The target is a DUF1905 domain-containing protein from Nocardioides.

Target sequence: MESAAAGGEPDGGGTWEFEAEPWPYETGSWVFVTLPEDVDEEVRLLSGPRRGFGSVRVEVSCGSSTWSTSVFPSADGFVLPLKAAVRRAELLEVGSPARFTLRLL

Starting nanobody, numbered sequentially along the chain: QVQLQESGGGLVQAGGSLRLSCAASGSISSIIVSGWYRQAPGKEREFVAAIGFGGYTRYADSVKGRFTISRDNAKNTVYLQMNSLKPEDTAVYYCAVILVPRTDRPYWGQGTQVTVSS

Co-folded model of the target and the binder:
């Protein structure tokens, strides 16, 4: 399969590429992306039983930026915070889709 | 840093109700998830309930349908309404929060005792 051969990572680590549109949380001080449904489902399966508040540790890449953070559960799926430094470096704007790579830690 | 102050604990008969409150102060704009854990004597601290983005709520199976978590943003206060209390709900209840964008380990309050007599 061409797409599987070109992009797949071994299942042991859990890695995904996806496009998502940044959105502002209420005050606009925090900006997030929501994981697409298929990525959200796989993160839930591979990260195991939910503990505590249900967040999952991840490494994220966007453009030239790579950082560690958590994704947090929400009514619409896991949400990924985008810190201001990354938004400035990668020119991420509310309403403009960007491409992310996310890896389970 | 944040400071968390729990209140509303006490002694109640089985079948009764209590409402716990957790008032937050300090760097509260960084709080993205708030919730409750509990610890009974001789047991590990266990998750009870959480409230997060968009009003997303999560409950431990043992309290679903009996407990309700809610939030009053104007008072920076999170509530746990506990109905139909059972003796096995007896524990110290801890308020906890997650601060953005950090580790997923909670910052803890000092706890409030809930005792449910049969």
């Amino acid at each position: 399969m061409e797409s599987a051969a070109a992009g797949g990572e071994p299942d042991g680590g859990g890695t995904w590429e996806f496009e998502a549109e940044p959105w502002p949380y209420e005050t606009g001080s925090w900006v997030f992306v929501t994981l697409p449904e298929d990525v959200d489902e796989e993160v839930r399966l591979l990260s195991g039983p939910r503990r505590g508040f249900g967040s999952v540790r991840v490494e994220v890449s966007c453009g030239s930026s790579t950082w560690s953070t958590s994704v947090f559960p929400s009514a619409d799926g896991f949400v990924l915070p985008l810190k201001a430094a990354v938004r400035r470096a990668e020119l991420l704007e509310v309403g403009s889709p960007a491409r992310f790579t996310l890896r389970l830690l | 840093q944040v400071q968390l102050q729990e209140s509303g604990g006490g002694l109640v008969q089985a079948g009764g109700s209590l409402r716990l409150s957790c008032a937050a102060s300090g760097s509260i704009s960084s709080i993205i998830v708030s919730g409750w854990y509990r610890q009974a004597p001789g047991k590990e601290r266990e998750f009870v309930a959480a409230i997060g983005f968009g009003g997303y709520t999560r409950y431990a199976d043992s309290v679903k349908g009996r407990f309700t978590i809610s939030r009053d943003n104007a008072k920076n206060t999170v509530y746990l309404q506990m109905n139909s209390l059972k003796p096995e709900d007896t524990a110290v209840y801890y308020c906890a929060v997650i601060l953005v964008p950090r580790t997923d380990r909670p910052y803890w309050g000092q706890g409030t005792q809930v005792t449910v007599s049969s």

All structures and binding outcomes here are computed predictions, not measurements.

The first variant carries Val100Tyr in CDR3, where the valine rests against target Trp30. Predicted binding is about the same as for the starting nanobody, which remains the template. The tyrosine keeps that contact, reaches target Phe32 and Pro81, and hydrogen-bonds to the backbone of target Leu82. However, binder Pro101 comes off target Trp30, which may offset what the larger ring adds.

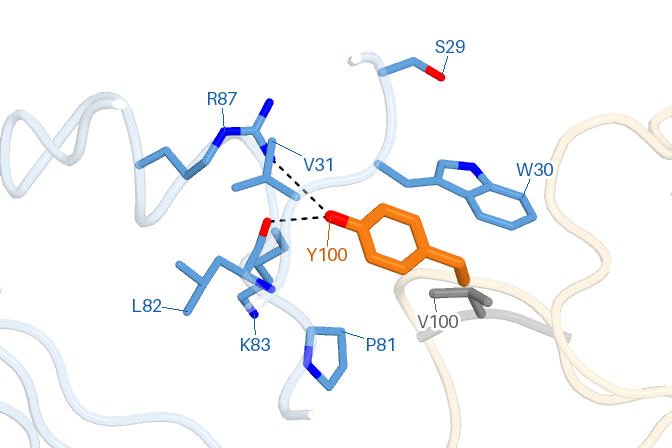
Val100Tyr, with the old side chain in gray, the new one in orange, and target residues including Trp30, Pro81 and Leu82 in blue. Dashes in these pictures mark polar contacts in a single prediction; the text follows the consensus of the predictions, so the two can differ.

Tyr56Arg replaces a CDR2 ring that lies against target Pro73 and Ser74. This variant is predicted to bind far more weakly and is dropped. It cannot be placed on the target with confidence, so there are no new contacts to inspect. Aromatic rings stack well on proline, and a flexible, charged arginine is probably a poor substitute.

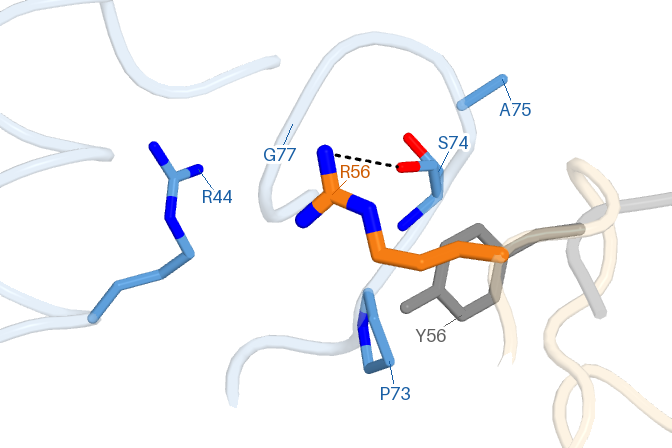
Tyr56Arg beside target Pro73, Ser74 and Ala75.

Tyr56Ser, Arg58Trp and Ala96Phe come as a set. In the template, Tyr56 covers target Pro73 and Ser74, Arg58 in CDR2 hydrogen-bonds to the backbone of target Arg50 and Gly52, and Ala96 in CDR3 touches target Phe53. The set comes out far behind in the prediction and is discarded. No reliable complex emerges. Losing a ring, losing hydrogen bonds and crowding target Phe53 are all plausible causes, but they cannot be separated here.

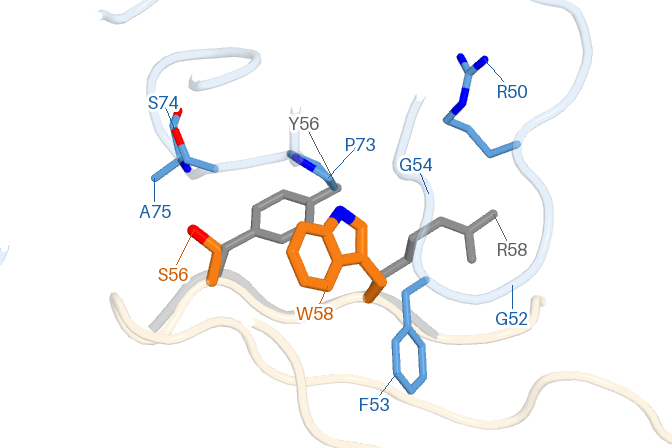
Arg58Trp and Tyr56Ser laid onto the template's pose, near target Arg50, Gly52, Phe53, Pro73 and Ser74.

In CDR1, Val33Thr puts a hydroxyl on a side chain that contacts target Phe53. The modelled interface holds level, and the template keeps valine. Threonine touches the same ring, probably because it shares valine's branched shape, and neighboring binder Ile32 picks up target Phe32.

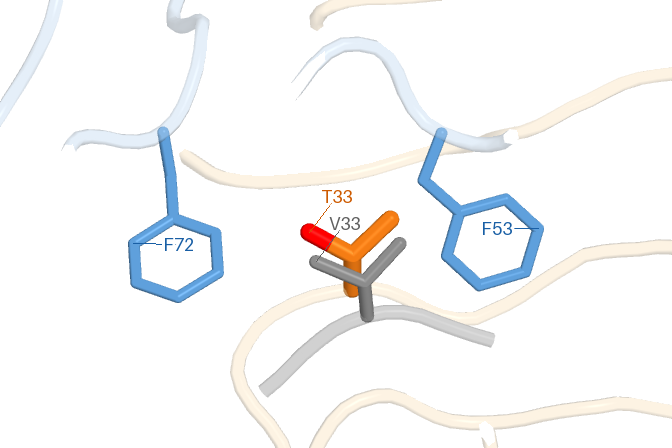
Val33Thr with target Phe53 and Phe72.

Arg58Leu exchanges the arginine that bonds to the backbone of target Arg50 and Gly52 for a hydrophobic residue. Predicted binding hardly changes, and the substitution is not adopted. Leucine only grazes target Gly52, Phe53 and Gly54. Its side chain cannot form hydrogen bonds, so those bonds seem dispensable in this template, at least when a sizeable nonpolar group takes their place.

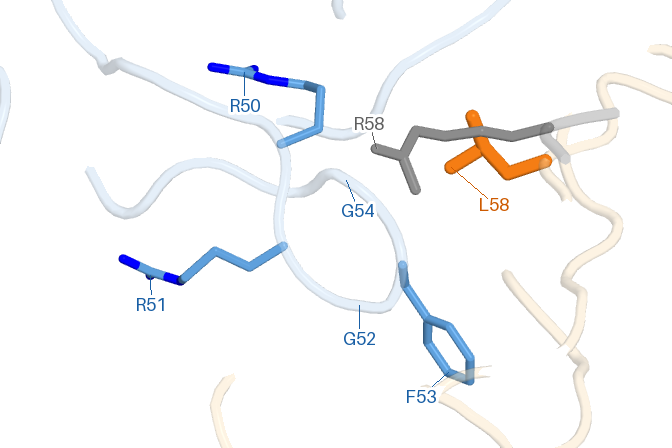
Arg58Leu along the target loop from Arg50 to Gly54.

Gly52Ile adds a side chain at a CDR2 position with no consistent target contact. The variant is predicted to bind more tightly and becomes the template. The isoleucine itself only brushes target Phe53, Phe72 and Pro73, but contacts appear elsewhere: binder Ile32 meets target Phe32, binder Arg58 leans on target Phe53, and binder Thr103 hydrogen-bonds to the backbone of target Ser70. The benefit may therefore be indirect, with a less flexible CDR2 helping the whole binding face settle.

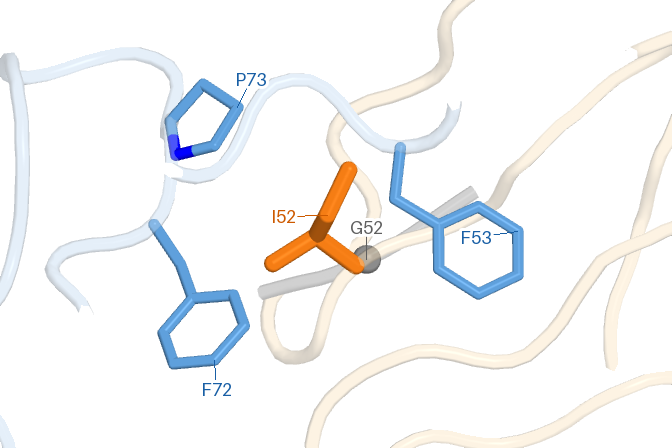
Gly52Ile facing target Phe53, Phe72 and Pro73.

Two residues along, Gly54Arg replaces a binder glycine that lies just within reach of target Tyr25. The prediction is essentially a tie, so the template is unchanged. The arginine lies against target Trp23 and Tyr25, and the backbone of binder Ser29 gains a hydrogen bond to target Trp30. The contacts do not explain why these additions bring no advantage.

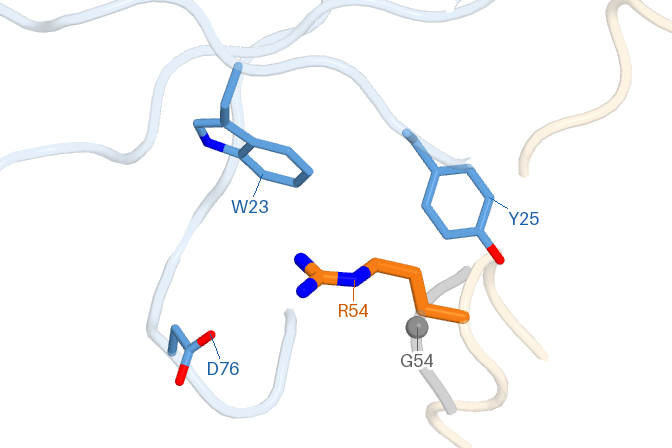
Gly54Arg near target Trp23, Tyr25 and Asp76.

The next variant combines Ile32Val in CDR1 with Phe53Trp and Tyr56Glu in CDR2. Binder Ile32 touches target Phe32 and Phe72, binder Phe53 sits among target Trp23, Tyr25, Phe32 and Val79, and Tyr56 covers target Pro73 and Ser74. Predicted binding is much weaker, and none of the three is kept. The model finds no convincing way to dock this variant. Any of the substitutions could contribute, although the result fits the earlier setbacks when Tyr56 loses its ring.

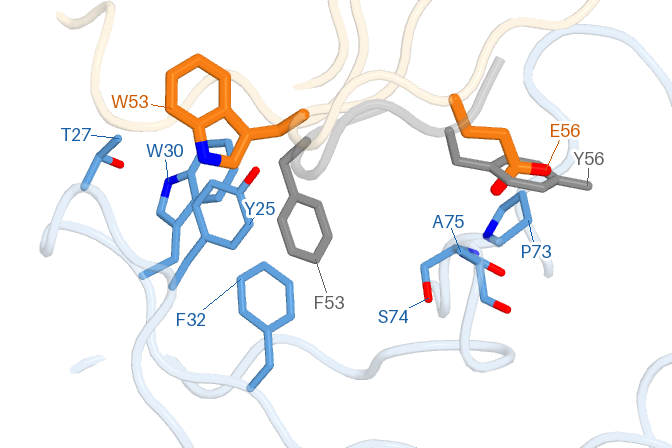
Phe53Trp and Tyr56Glu with target Tyr25, Trp30, Phe32, Pro73 and Ser74.

Thr103Pro alters a CDR3 residue that hydrogen-bonds to both the backbone and side chain of target Ser70 and touches target Phe72. It comes out even in the prediction, and threonine stays. Proline gives up those bonds but nestles against target Thr69 and Phe72, while binder Asp104 gains a salt bridge to target Arg57. The gains and losses probably cancel.

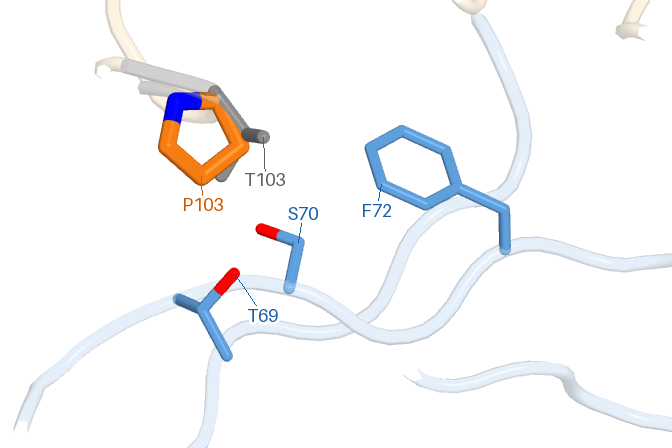
Thr103Pro against target Thr69, Ser70 and Phe72.

Ser30Asn in CDR1 arrives with Pro101Ser and Pro106Leu in CDR3. Beforehand, Ser30 hydrogen-bonds to target Trp30, Pro101 touches target Trp30 and Lys83, and Pro106 has no stable partner on the target. The modelled interface improves, and all three enter the template. Asn30 only skims target Trp30 and Ser101 makes no lasting contact, but Leu106 joins the residues around target Phe53. Binder Ile32 and the backbone of binder Ser29 now engage target Trp30, and the backbone of Thr103 bonds to target Ser70. Extra hydrophobic cover from leucine is one possible reason, and removing two prolines may also let CDR3 fit better, but no single substitution can be credited.

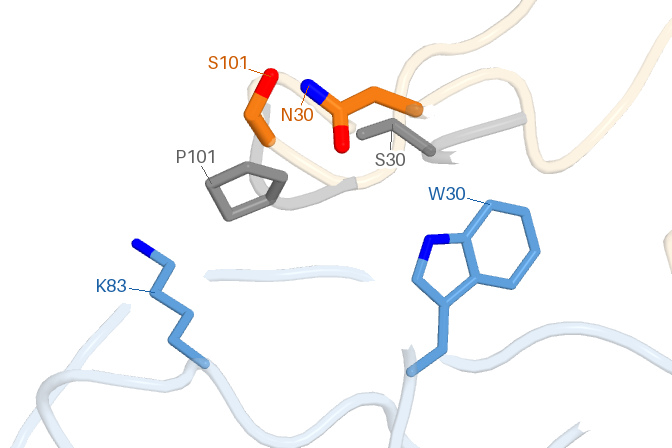
Pro101Ser and Ser30Asn with target Trp30 and Lys83.

Arg58Ser shortens a side chain that now hydrogen-bonds to the backbone of target Gly52 and Phe53 and lies along target Phe53 and Gly54. The modelled interface deteriorates sharply, so arginine is retained. Serine makes no sustained contact, binder Phe47 loses target Gly52, and binder Phe53 loses target Trp23. New contacts from binder Tyr37 and Tyr56 apparently do not compensate. Given the neutral result with leucine, side-chain bulk may matter more than charge here, or this template may depend more on arginine than the starting one does.

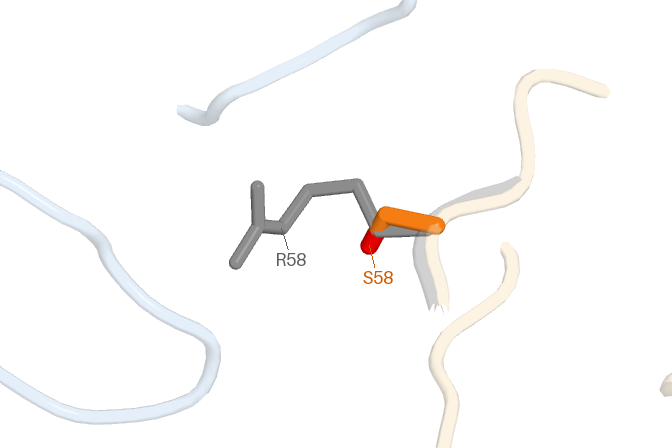
Arg58Ser, with the old binder laid onto the new pose and no target residue close enough to draw.

Thr103Val removes the hydroxyl from a residue that, in this template, hydrogen-bonds to target Arg57 and Ser70 and touches target Phe72. Predicted affinity stays about level, and the template stands. Valine fits against target Thr69, Ser70 and Phe72 without those bonds, and binder Asp104 loses contact with target Arg57. As with proline, compact nonpolar packing seems an adequate replacement for the polar contacts.

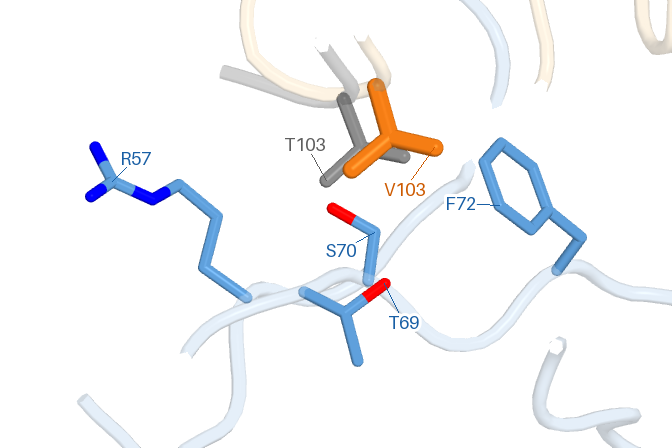
Thr103Val among target Arg57, Thr69, Ser70 and Phe72.

Gly54Arg is now tried on the current template, where the glycine's backbone hydrogen-bonds to target Tyr25. The variant comes out ahead in the prediction and is carried forward. Arginine again lies on target Trp23 and Tyr25, but here it also forms a salt bridge with target Asp76, while binder Ser29 loses its bond to target Trp30. Aromatic rings beside a carboxylate suit a flat, positive guanidinium group. The salt bridge, absent from the earlier Gly54Arg model, may explain why the same substitution helps in this background.

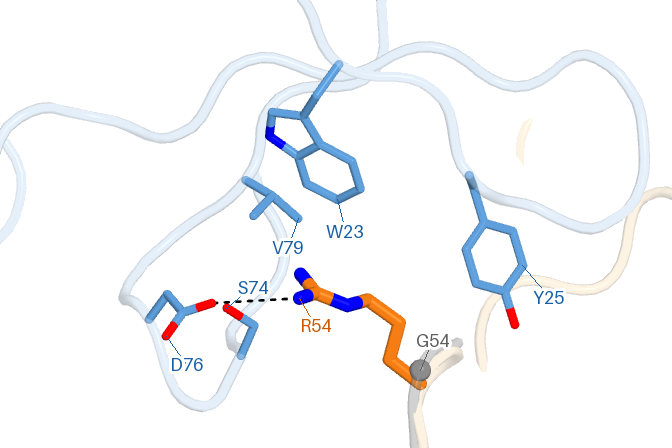
Gly54Arg with target Trp23, Tyr25, Ser74, Asp76 and Val79.

Ile52Asp, Thr103Val and Leu106Glu are made together. Ile52 rests on target Pro73, Thr103 engages target Ser70 and Phe72, and Leu106 touches target Phe53. The modelled interface is neither better nor worse, and the set is left aside. Asp52 hydrogen-bonds to target Ser74, Val103 sits as before, and Glu106 still contacts target Phe53, presumably through its methylene groups. Binder Tyr37 and Arg54 gain hydrogen bonds, while Arg58 slips off target Phe53 and Gly54. New polar contacts may be balancing lost packing.

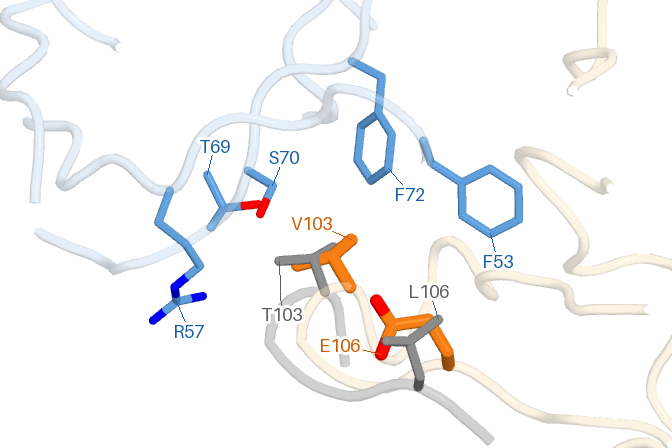
Thr103Val and Leu106Glu with target Phe53, Thr69, Ser70 and Phe72.

Ile52Met swaps the branched side chain on target Pro73 for a longer, unbranched one. There is no appreciable change in predicted binding, and isoleucine remains. Methionine touches the same proline, which suggests that this position does not demand an exact shape.

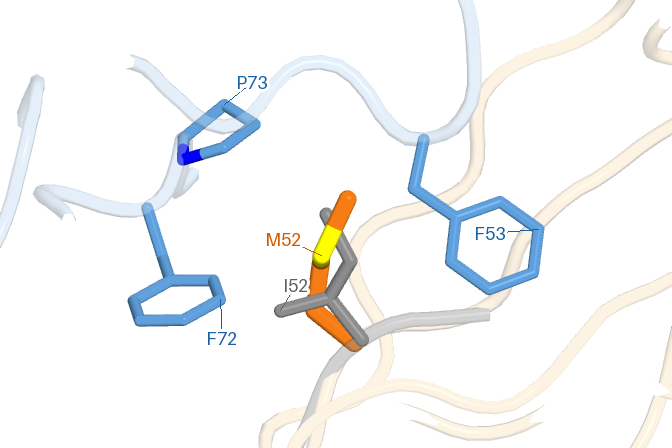
Ile52Met near target Phe53, Phe72 and Pro73.

Arg58Asn puts an amide in place of the arginine, which here bonds to the backbone of target Gly52 and lies along target Phe53 and Gly54. The variant is predicted to bind much more weakly and is rejected. Asparagine makes only a glancing contact with target Pro73. Binder Phe47, Ile52 and Phe53 lose target Gly52, Pro73 and Val79, respectively, although binder Tyr37 and Leu106 gain contacts. Like serine, asparagine is probably too short and polar to support the glycine-rich target loop.

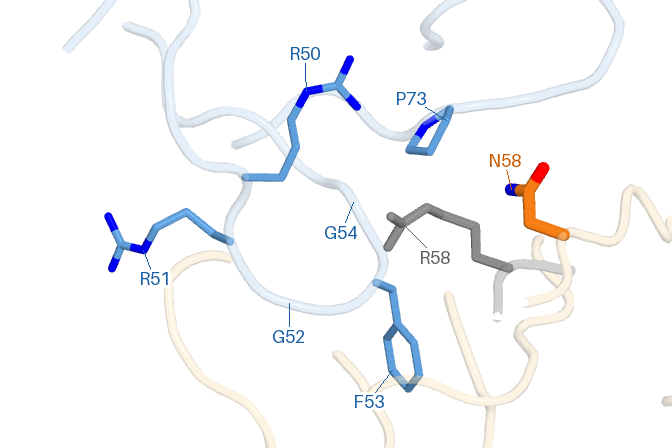
Arg58Asn with the target loop from Arg50 to Gly54 and target Pro73.

Ser34Met, Phe53Val and Thr103Gln change one residue in each CDR. Ser34 lightly touches target Phe53, binder Phe53 contacts target Trp23, Tyr25, Trp30, Phe32 and Val79, and Thr103 engages target Ser70 and Phe72. The combination falls far behind in the prediction and is not kept. Val53 no longer reaches either target tryptophan, Met34 still only grazes target Phe53, and Gln103 bonds to target Thr69 and Ser70 while keeping Phe72. Binder Ile32, Arg54 and Ala96 also lose contacts. Underfilling the aromatic patch at binder position 53 is a plausible cause, though the other two substitutions may contribute.

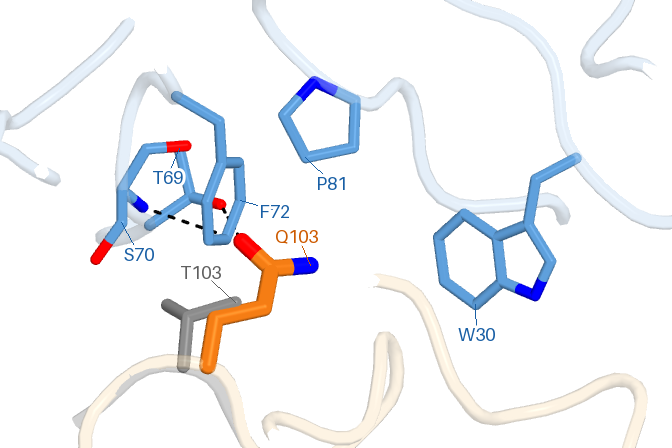
Thr103Gln with target residues including Thr69, Ser70 and Phe72.

The best design overall carries Ser30Asn, Gly52Ile, Gly54Arg, Pro101Ser and Pro106Leu. It is predicted to bind far more tightly than the starting nanobody, and its interface is modelled with confidence.

Final sequence: QVQLQESGGGLVQAGGSLRLSCAASGSISNIIVSGWYRQAPGKEREFVAAIIFRGYTRYADSVKGRFTISRDNAKNTVYLQMNSLKPEDTAVYYCAVILVSRTDRLYWGQGTQVTVSS

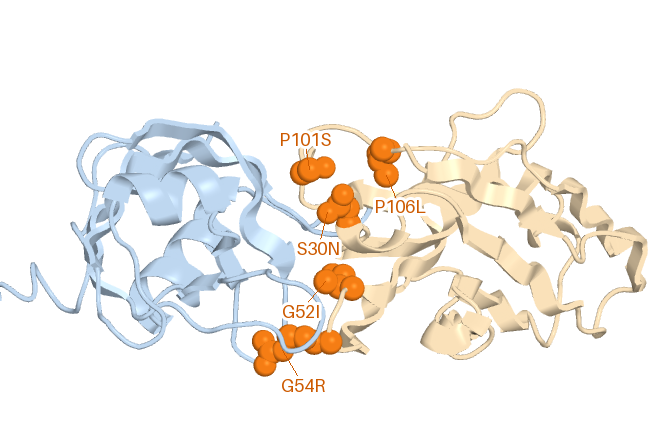
The final complex, with the target in pale blue, the binder in pale orange, and side chains that differ from the start as orange spheres.

For this target, the predictions favor a binder that surrounds target Phe53 with nonpolar and aromatic side chains. Binder Val33, Tyr37, Phe47, Ala50, Ala96, Ile98 and Leu106 do this, so the framework takes part alongside the CDRs. Binder Ile32 and Val100 extend that hydrophobic surface over target Trp30, Phe32, Phe72 and Pro81.

In CDR2, the predictions favor phenylalanine at 53 against the target's aromatic patch, tyrosine at 56 over target Pro73, and arginine at 54 where it can reach target Asp76 as well as Trp23 and Tyr25. Binder position 58 appears to need a substantial side chain along target Gly52 to Gly54. Arginine is the best-supported choice, since leucine is tested only on the starting nanobody. There is more freedom at binder 52, where isoleucine beats glycine and methionine does about as well, and at 103, where threonine, valine and proline are comparable.

The clearest things to avoid, going by the predictions, are short polar residues at binder 58 and loss of the ring at 56. Resizing binder Phe53 also looks risky, although that evidence comes only from combined substitutions.